This site poses an awkward chemical problem. The target offers helices lined with greasy side chains: F83, L84, F87, L102, L110, A113, I114 and M117. Mixed in with them are charges of both signs, E94 and E98 on one side of the ledger and R109 on the other, plus loops at A88-G89-Y90 and V105-I106-S107 that expose polar backbone. A binder has to cover the grease without leaving the polar groups unanswered.

The target is MntR from Chlorobiaceae, a member of a family of metal-responsive transcriptional regulators, and the sequence here may be one domain of it. Everything I say about structure or binding comes from computer prediction; none of it is measured.

Target sequence: MPSESSEMYIQTIFRLTRKQSNASISEVAAALGFSLSTVSEKVKHLTHDGYLVHEWREHVSLSEKGQITACRILRKRRLIETFLYKFAGYGLHEVHDEACRLEHVISERLADAIEGMLGFPKTDPHGHDIPSKKGILPERKLTTLYETADEKSVTVAALQTTDPELLKYINDMGLTPGIRCQVIDKAPFKGPVRIKVNDRILPLSVTMASLIEVVPSPSTNDKPVRNKQNNVKAPVAPIKS

The binder is a 74-residue minibinder, and we number both chains sequentially.

Starting binder: MEEEESEYEKEFKMLFESIFEHEFEHGLDPTKFYKKIRKKFSEEDAKLFKRFLKEFKKRNGLSVEGVEEEEEEE

The predicted pose of the binder on its target:
């Protein structure tokens, strides 16, 4: 198994290369807070050990071995997050930092035990996919609430922040994974995005609406919304487009 | 004897003592956490959990009464 230091590099490069084909040494150094010379030397070693592919002009990507390793570590993190949230009384805003501390030290054996205790979850508390034991991470192309057309109904799929204060705020608003909502409108000049959740209208900043990833909702406008939040006592009626 | 059991024991301890500390800081009883999930452990893991829970409780001046009762039922 690679060292904790090596695992941190592999995970960082994995994260940086989710939206682009490769990462520069500068980007890796900035993400880790290390000097360019330190990062360059470590990247050279990881490339030699078969975890990285050196690309053109000081860019790197993960090899197949590196990808599998990154997914294995991420699986451990996301299983720990889910376990802490479901069984150990951790809040949505508390699980990430604890899981990051533990992911480098737990074995596949303990991860498998946790997975079984959880009933083989597919997503973590933030809505992110849990990689398979074989190192497969589904690639989902998700839009945000901000990118969602006016009057469209969507379901919250994932939260794209690790900031504890933002996560607590999102949780208090009831915009957690699985919740159905509708974009009402978007004010001009980067003004607020208004959404409807459980017959409440909530204003979101552009920043907040851009951190909440969604999937299309089935059209069930004549059904009561079933969640933990109180519904306004309004008649249940078909929603007109 | 291989260090692998010691390494697994160390990682198990790190995870579950973090949980015990969190619950203790929030006024919760870690024994209730154990009882909630004990049947989800393998027998080997349940023994480790019980040992570390007892050690945690003793270190913090707490009674191990609930944990000891589980051992007597063997």
């Amino acid at each position: 198994m690679p060292s904790e230091s090596s695992e941190m590099y592999i995970q960082t490069i994995f994260r940086l290369t989710r939206k682009q084909s490769n990462a520069s040494i500068s980007e890796v150094a900035a993400a880790l807070g290390f000097s360019l010379s330190t990062v360059s030397e470590k990247v050279k070693h990881l490339t030699h050990d078969g975890y990285l592919v050196h690309e053109w002009r000081e860019h790197v990507s993960l090899s197949e071995k590196g990808q599998i390793t990154a997914c294995r570590i991420l699986r451990k993190r996301r299983l720990i997050e889910t376990f802490l949230y479901k069984f150990a009384g951790y809040g949505l805003h508390e699980v990430h930092d604890e899981a990051c501390r533990l992911e480098h030290v737990i074995s596949e054996r303990l991860a498998d035990a946790i997975e079984g205790m959880l009933g083989f979850p597919k997503t973590d508390p933030h809505g992110h996919d849990i990689p398979s034991k074989k190192g497969i991470l589904p690639e989902r192309k998700l839009t945000t609430l901000y990118e969602t057309a006016d009057e469209k109904s969507v379901t919250v799929a994932a939260l794209q922040t690790t900031d504890p204060e933002l996560l607590k705020y999102i949780n208090d608003m009831g915009l957690t994974p699985g919740i159905r909502c509708q974009v009402i409108d978007k004010a001009p000049f980067k003004g607020p995005v208004r959404i409807k959740v459980n017959d409440r209208i909530l204003p979101l900043s552009v920043t907040m609406a851009s951190l909440i990833e969604v999937v299309p909702s089935p059209s069930t406008n004549d059904k009561p919304v079933r969640n933990k939040q109180n519904n306004v006592k309004a008649p249940v009626a078909p929603i007109k487009s | 004897m291989e260090e692998e059991e010691s390494e697994y024991e160390k990682e198990f301890k790190m995870l579950f003592e973090s949980i015990f500390e969190h619950e203790f800081e929030h006024g919760l009883d870690p024994t209730k956490f154990y009882k909630k999930i004990r049947k989800k452990f393998s027998e080997e893991d349940a023994k480790l959990f019980k040992r570390f829970l007892k050690e945690f409780k003793k270190r913090n001046g707490l009674s191990v009464e609930g944990v000891e009762e589980e051992e007597e039922e063997e």

In the starting model, helix 1 supplies much of the contact. Y8, E11, F12 and M14 cover the stretch from V105 to L110, while F16, S18, I19 and H22 reach F83, L84, A88, Y90, E94 and E98. Helix 2 brings F33, K36, I37 and K40 to F83, F87, A88 and M117. F41 follows in a loop, also on M117, and E44 on helix 3 forms a salt bridge with target R109. This design is our first incumbent.

The first variant is H26L + I37Q. H26, on helix 1, makes only slight contact with target E94; I37, on helix 2, sits against F83 and F87. The modelled interface deteriorates sharply, and the incumbent stays. The prediction no longer settles on a trustworthy docked arrangement, so there are no new contacts to read. A likely contributor is polar glutamine replacing a greasy residue beside two phenylalanines, though H26L changes at the same time.

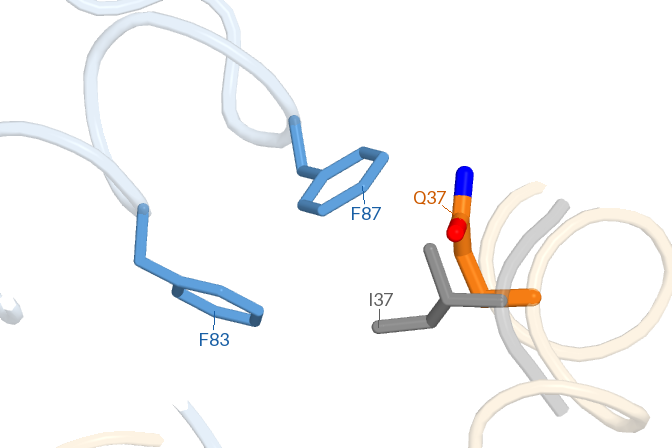
I37Q laid onto the earlier design's pose, with the old side chain gray, the new one orange and target residues F83 and F87 blue. Dashes in these pictures mark polar contacts in a single prediction; the discussion ignores those that don't recur across predictions.

Next comes K40W + D45I. K40, on helix 2, lies along target F87 and M117; D45, on helix 3, grazes R109 and A113. This variant is far inferior by the score, and the incumbent holds. Again there is no reliable pose. Tryptophan is much bulkier than lysine, and isoleucine removes a negative charge near R109; either could hurt, and the pair doesn't tell us which.

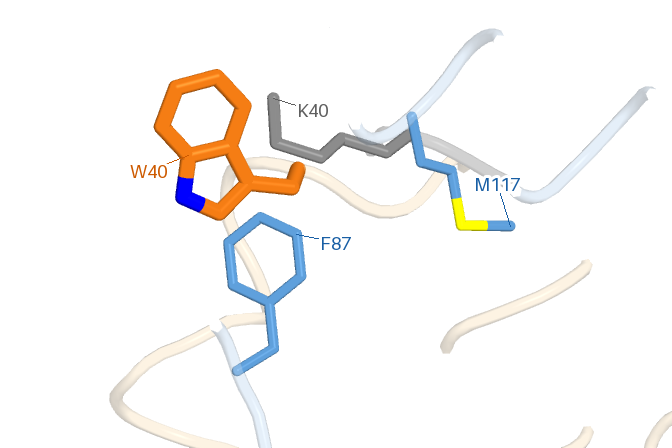
K40W beside target residues F87 and M117.

Now S18A + L28R. S18, on helix 1, gives a backbone hydrogen bond to target Y90 and a hydrogen bond to E98. L28, in the loop after helix 1, touches nothing lasting on the target. The modelled interface improves, and both mutations carry forward. A18 keeps the backbone bond to Y90 but gives up E98, while R28 now lightly meets A88 and G89. My inference is that a long polar side chain suits this loop better than leucine does, but the two mutations aren't separated.

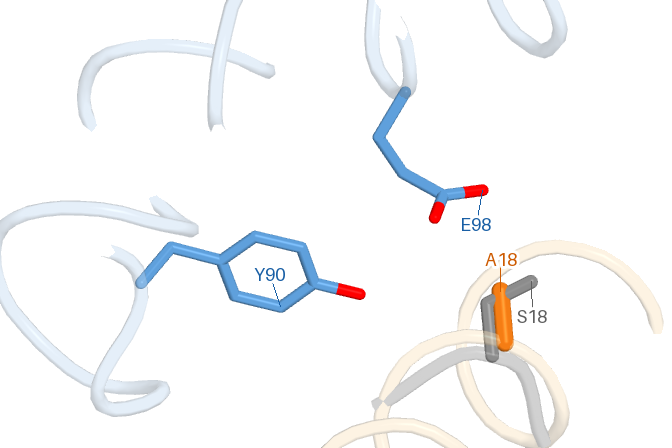
S18A with target residues Y90 and E98.

On that new incumbent, take M14F + F41E. M14, on helix 1, rests on target V105; F41, in the loop between helices 2 and 3, rests on M117. The result is far inferior by the score, so nothing is kept. The docked arrangement is lost once more. Placing a negative charge where a greasy ring met methionine is a plausible cause, with M14F an unresolved partner.

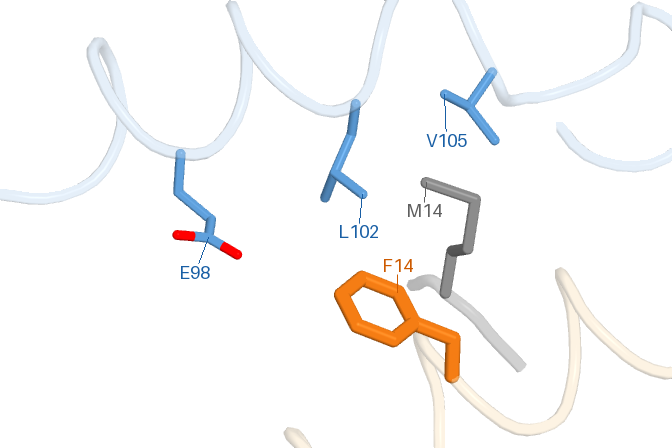
M14F with target residues E98, L102 and V105.

H22K + E23N stays on helix 1. H22 touches target Y90 and E94 and hydrogen-bonds to E94; E23 only brushes A88 and G89. This time the modelled interface deteriorates, though not drastically, and the incumbent remains. Yet K22 still covers Y90 and forms a salt bridge with E94, and N23 hydrogen-bonds to the backbone of A88. Elsewhere, K36 loses its hydrogen bond to the backbone of F87. The local contacts look richer, so they don't explain the drop.

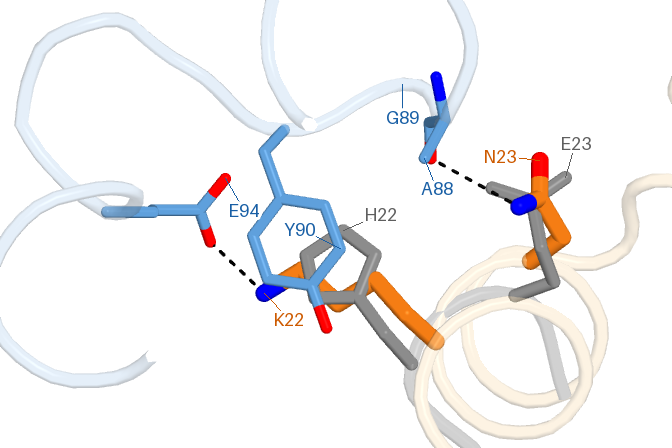
H22K and E23N with target residues A88, G89, Y90 and E94.

The next variant is R28Q + F33Y. R28 has that light contact with A88 and G89, and F33, on helix 2, covers target F83, F87 and A88. By the score this is inferior, and it goes no further. Q28 has no lasting contact. Y33 keeps F87 and A88 and gains a hydrogen bond to the backbone of G89, but it leaves F83, and K36 again loses the F87 backbone. So one new hydrogen bond doesn't rescue the pair, and the contacts can't say which mutation costs more.

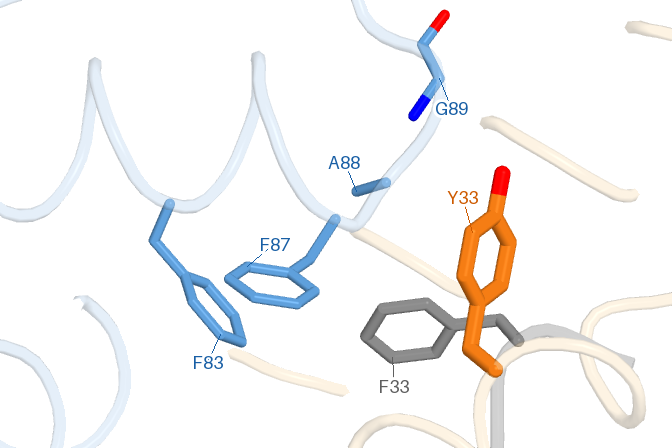
F33Y with target residues F83, F87, A88 and G89.

Then F41M + F52L. F41 sits on target M117; F52, on helix 3, has no lasting target contact. The modelled interface improves, and this pair becomes part of the incumbent. M41 stays on M117, and L52 still touches nothing on the target. Elsewhere, L15 now reaches I114, and R28 hydrogen-bonds to the backbone of G89. Methionine is greasy like phenylalanine but more flexible, which may suit M117; F52L could also contribute through the binder's own fold.

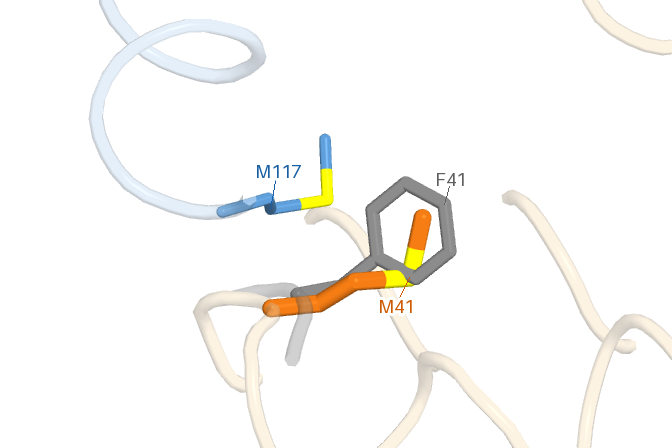
F41M beside target residue M117.

We return to helix 2 with F33L + E71Q. F33 covers F83, F87 and A88, and E71, in the C-terminal tail, has no lasting contact. By the score, this one is level with the incumbent, which therefore stays. L33 holds on to F87 alone, and Q71 remains uninvolved. A smaller greasy side chain seems tolerable here, presumably because it still covers F87.

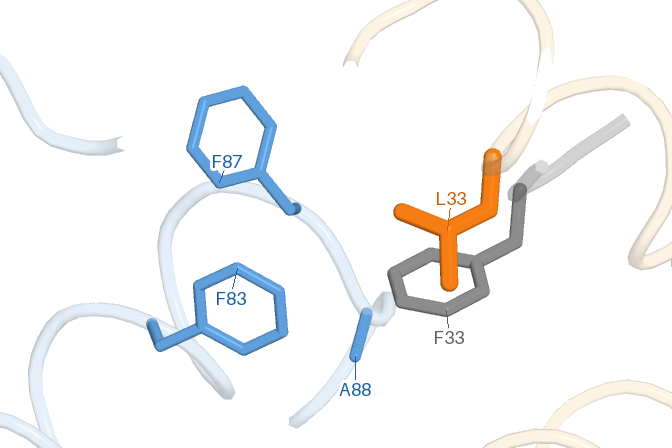
F33L with target residues F83, F87 and A88.

F12Q + K40L touches two helices. F12, on helix 1, lies on target L110; K40, on helix 2, lies on F87 and M117. The modelled interface deteriorates, and neither mutation is kept. Q12 still meets L110, and L40 still meets F87 and M117. H22 gains contact with E94, while E44 loses its salt bridge with R109. One inference is that polar glutamine is a poorer partner for leucine than phenylalanine is, but K40L is confounded with it.

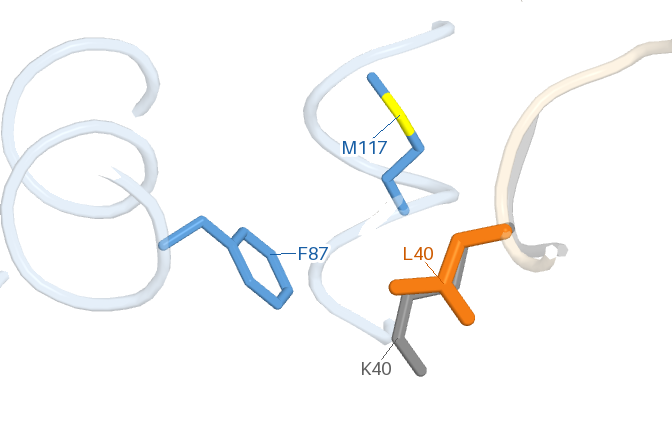
K40L with target residues F87 and M117.

Back at the start of helix 1, we have Y8F + M14K. Y8 covers target R109 and L110, and M14 covers V105. This variant is far inferior by the score, and the incumbent survives. Curiously, F8 and K14 retain the very same partners, so the contact list doesn't explain the size of the fall. A positive charge against greasy V105 is a reasonable suspect; Y8F also removes a hydroxyl.

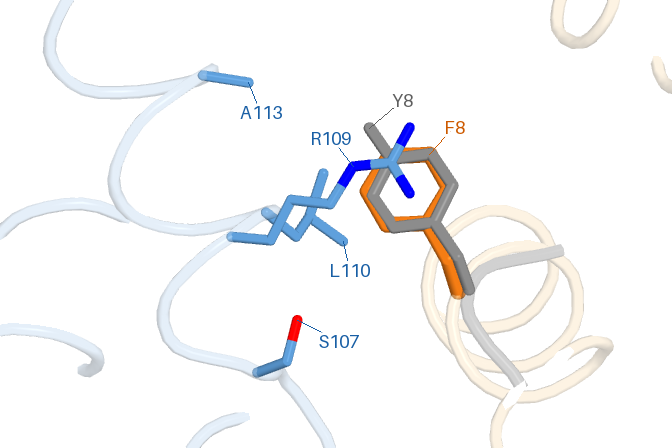
Y8F with target residues S107, R109, L110 and A113.

L15M + R28N comes next. L15, on helix 1, touches target I114, and R28 hydrogen-bonds to the backbone of G89. The score barely moves, and the incumbent stays. M15 spreads over I80, F83, L102 and I114, whereas N28 loses its target contact. Longer methionine reaches more grease and shorter asparagine reaches less loop; perhaps the two offset each other.

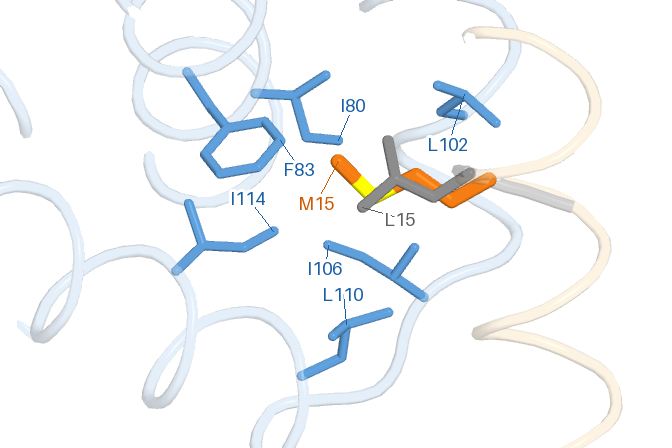
L15M with target residues I80, F83, L102, I106, L110 and I114.

Consider F16M + H22Y, both on helix 1. F16 sits on target F83; H22 sits on Y90 and hydrogen-bonds to E94. The modelled interface deteriorates, so both mutations are dropped. M16 still meets F83, and Y22 touches G89, Y90 and E94 while keeping its hydrogen bond to E94. But polar contacts vanish elsewhere: R28 to the G89 backbone, K36 to the F87 backbone, and E44 to R109. Losing all three together may account for the result.

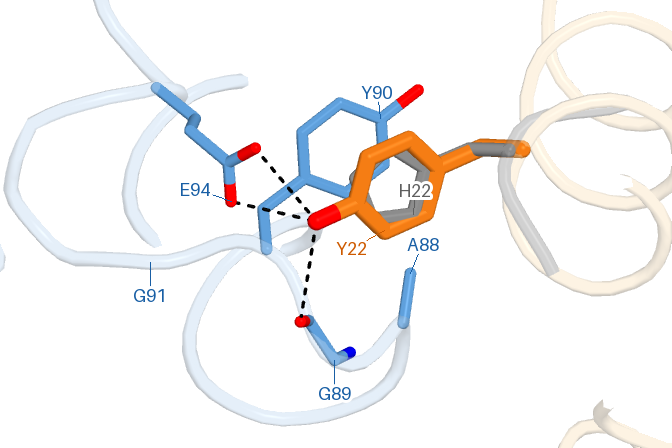
H22Y with target residues A88, G89, Y90, G91 and E94.

E23L + E44S follows. E23, on helix 1, grazes A88 and G89; E44, on helix 3, holds the salt bridge with target R109. By the score, the variant is neither superior nor inferior in any meaningful way, and the incumbent stands. L23 grazes only A88, S44 has no lasting contact, and H22 loses its hydrogen bond to E94. The serine is too short and uncharged to replace that salt bridge, yet the predicted cost is small, at least in this pairing.

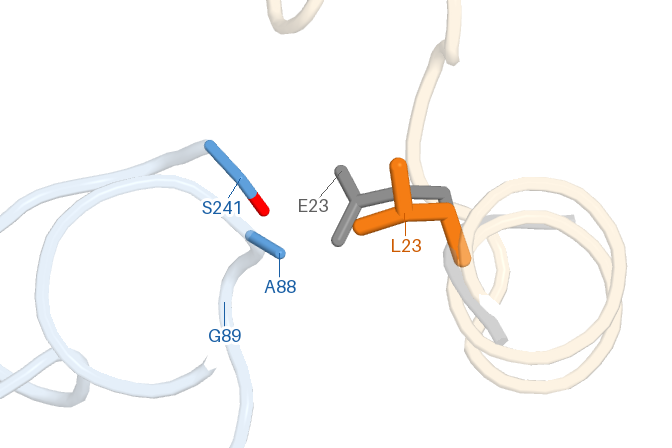
E23L with target residues A88, G89 and S241.

Now F49A + L62V. F49, on helix 3, and L62, in the C-terminal tail, both lack lasting target contacts. The modelled interface improves, and both mutations are carried forward. Neither A49 nor V62 gains a target contact, and F16 even loses F83. The contacts don't explain this gain; an effect on the binder's own fold is possible, but that is a guess.

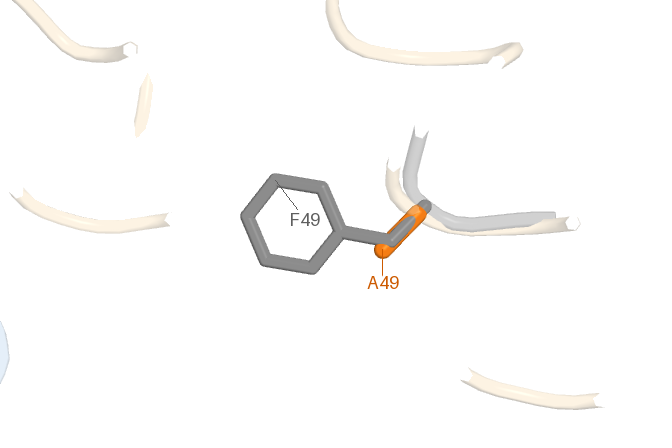
F49A on helix 3, with no target residue close enough to be drawn.

T31V + A46R also lies away from the target: T31 on helix 2 and A46 on helix 3, neither with a lasting contact. The score is essentially unchanged, and the incumbent stays. V31 and R46 remain uninvolved, and K36 loses its hydrogen bond to the F87 backbone. That loss alone doesn't appear decisive.

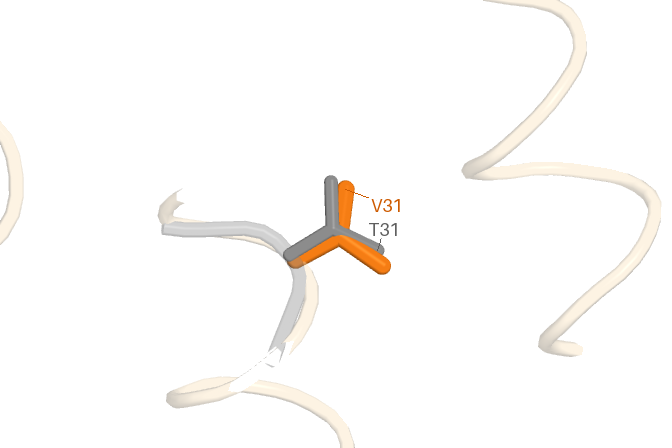
T31V on helix 2, with no target residue close enough to be drawn.

That completes the series. The best design carries S18A, L28R, F41M, F52L, F49A and L62V, and it is far superior to the starting binder by the score, with a confidently predicted interface.

Final binder: MEEEESEYEKEFKMLFEAIFEHEFEHGRDPTKFYKKIRKKMSEEDAKLAKRLLKEFKKRNGVSVEGVEEEEEEE

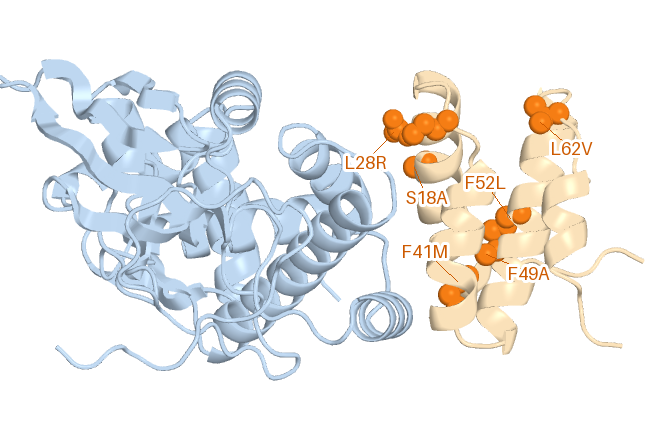
The whole final complex, with the target pale blue, the binder pale orange and the side chains that differ from the start shown as orange spheres.

So what does this target want from a binder? The predictions favor a greasy face on helix 1. F12 on L110, M14 on V105 and I19 on F83, L84 and A88 carry much of it, with Y8 across R109 and L110. Both variants that change M14 fall far behind, although each has a partner mutation. I19 is never varied, nor is E11, which hydrogen-bonds to S107, so their importance is read from contacts alone.

On helix 2, the predictions favor greasy side chains at positions 33 and 37, facing F87. Leucine passes at 33; tyrosine there and glutamine at 37 appear only in losing pairs. Position 40 favors lysine over tryptophan or leucine, again with partners in play. Position 41 favors a flexible greasy residue on M117, and a negative charge there looks risky.

For the polar groups, the predictions favor histidine at 22 near Y90 and E94, and arginine at 28 by the G89 backbone, though asparagine at 28 costs little when paired with L15M. The E44 salt bridge with R109 looks helpful at most. Above all, avoid putting polar or charged side chains against the greasy patch, and don't judge a variant by its contact count: several keep or gain contacts and still score worse.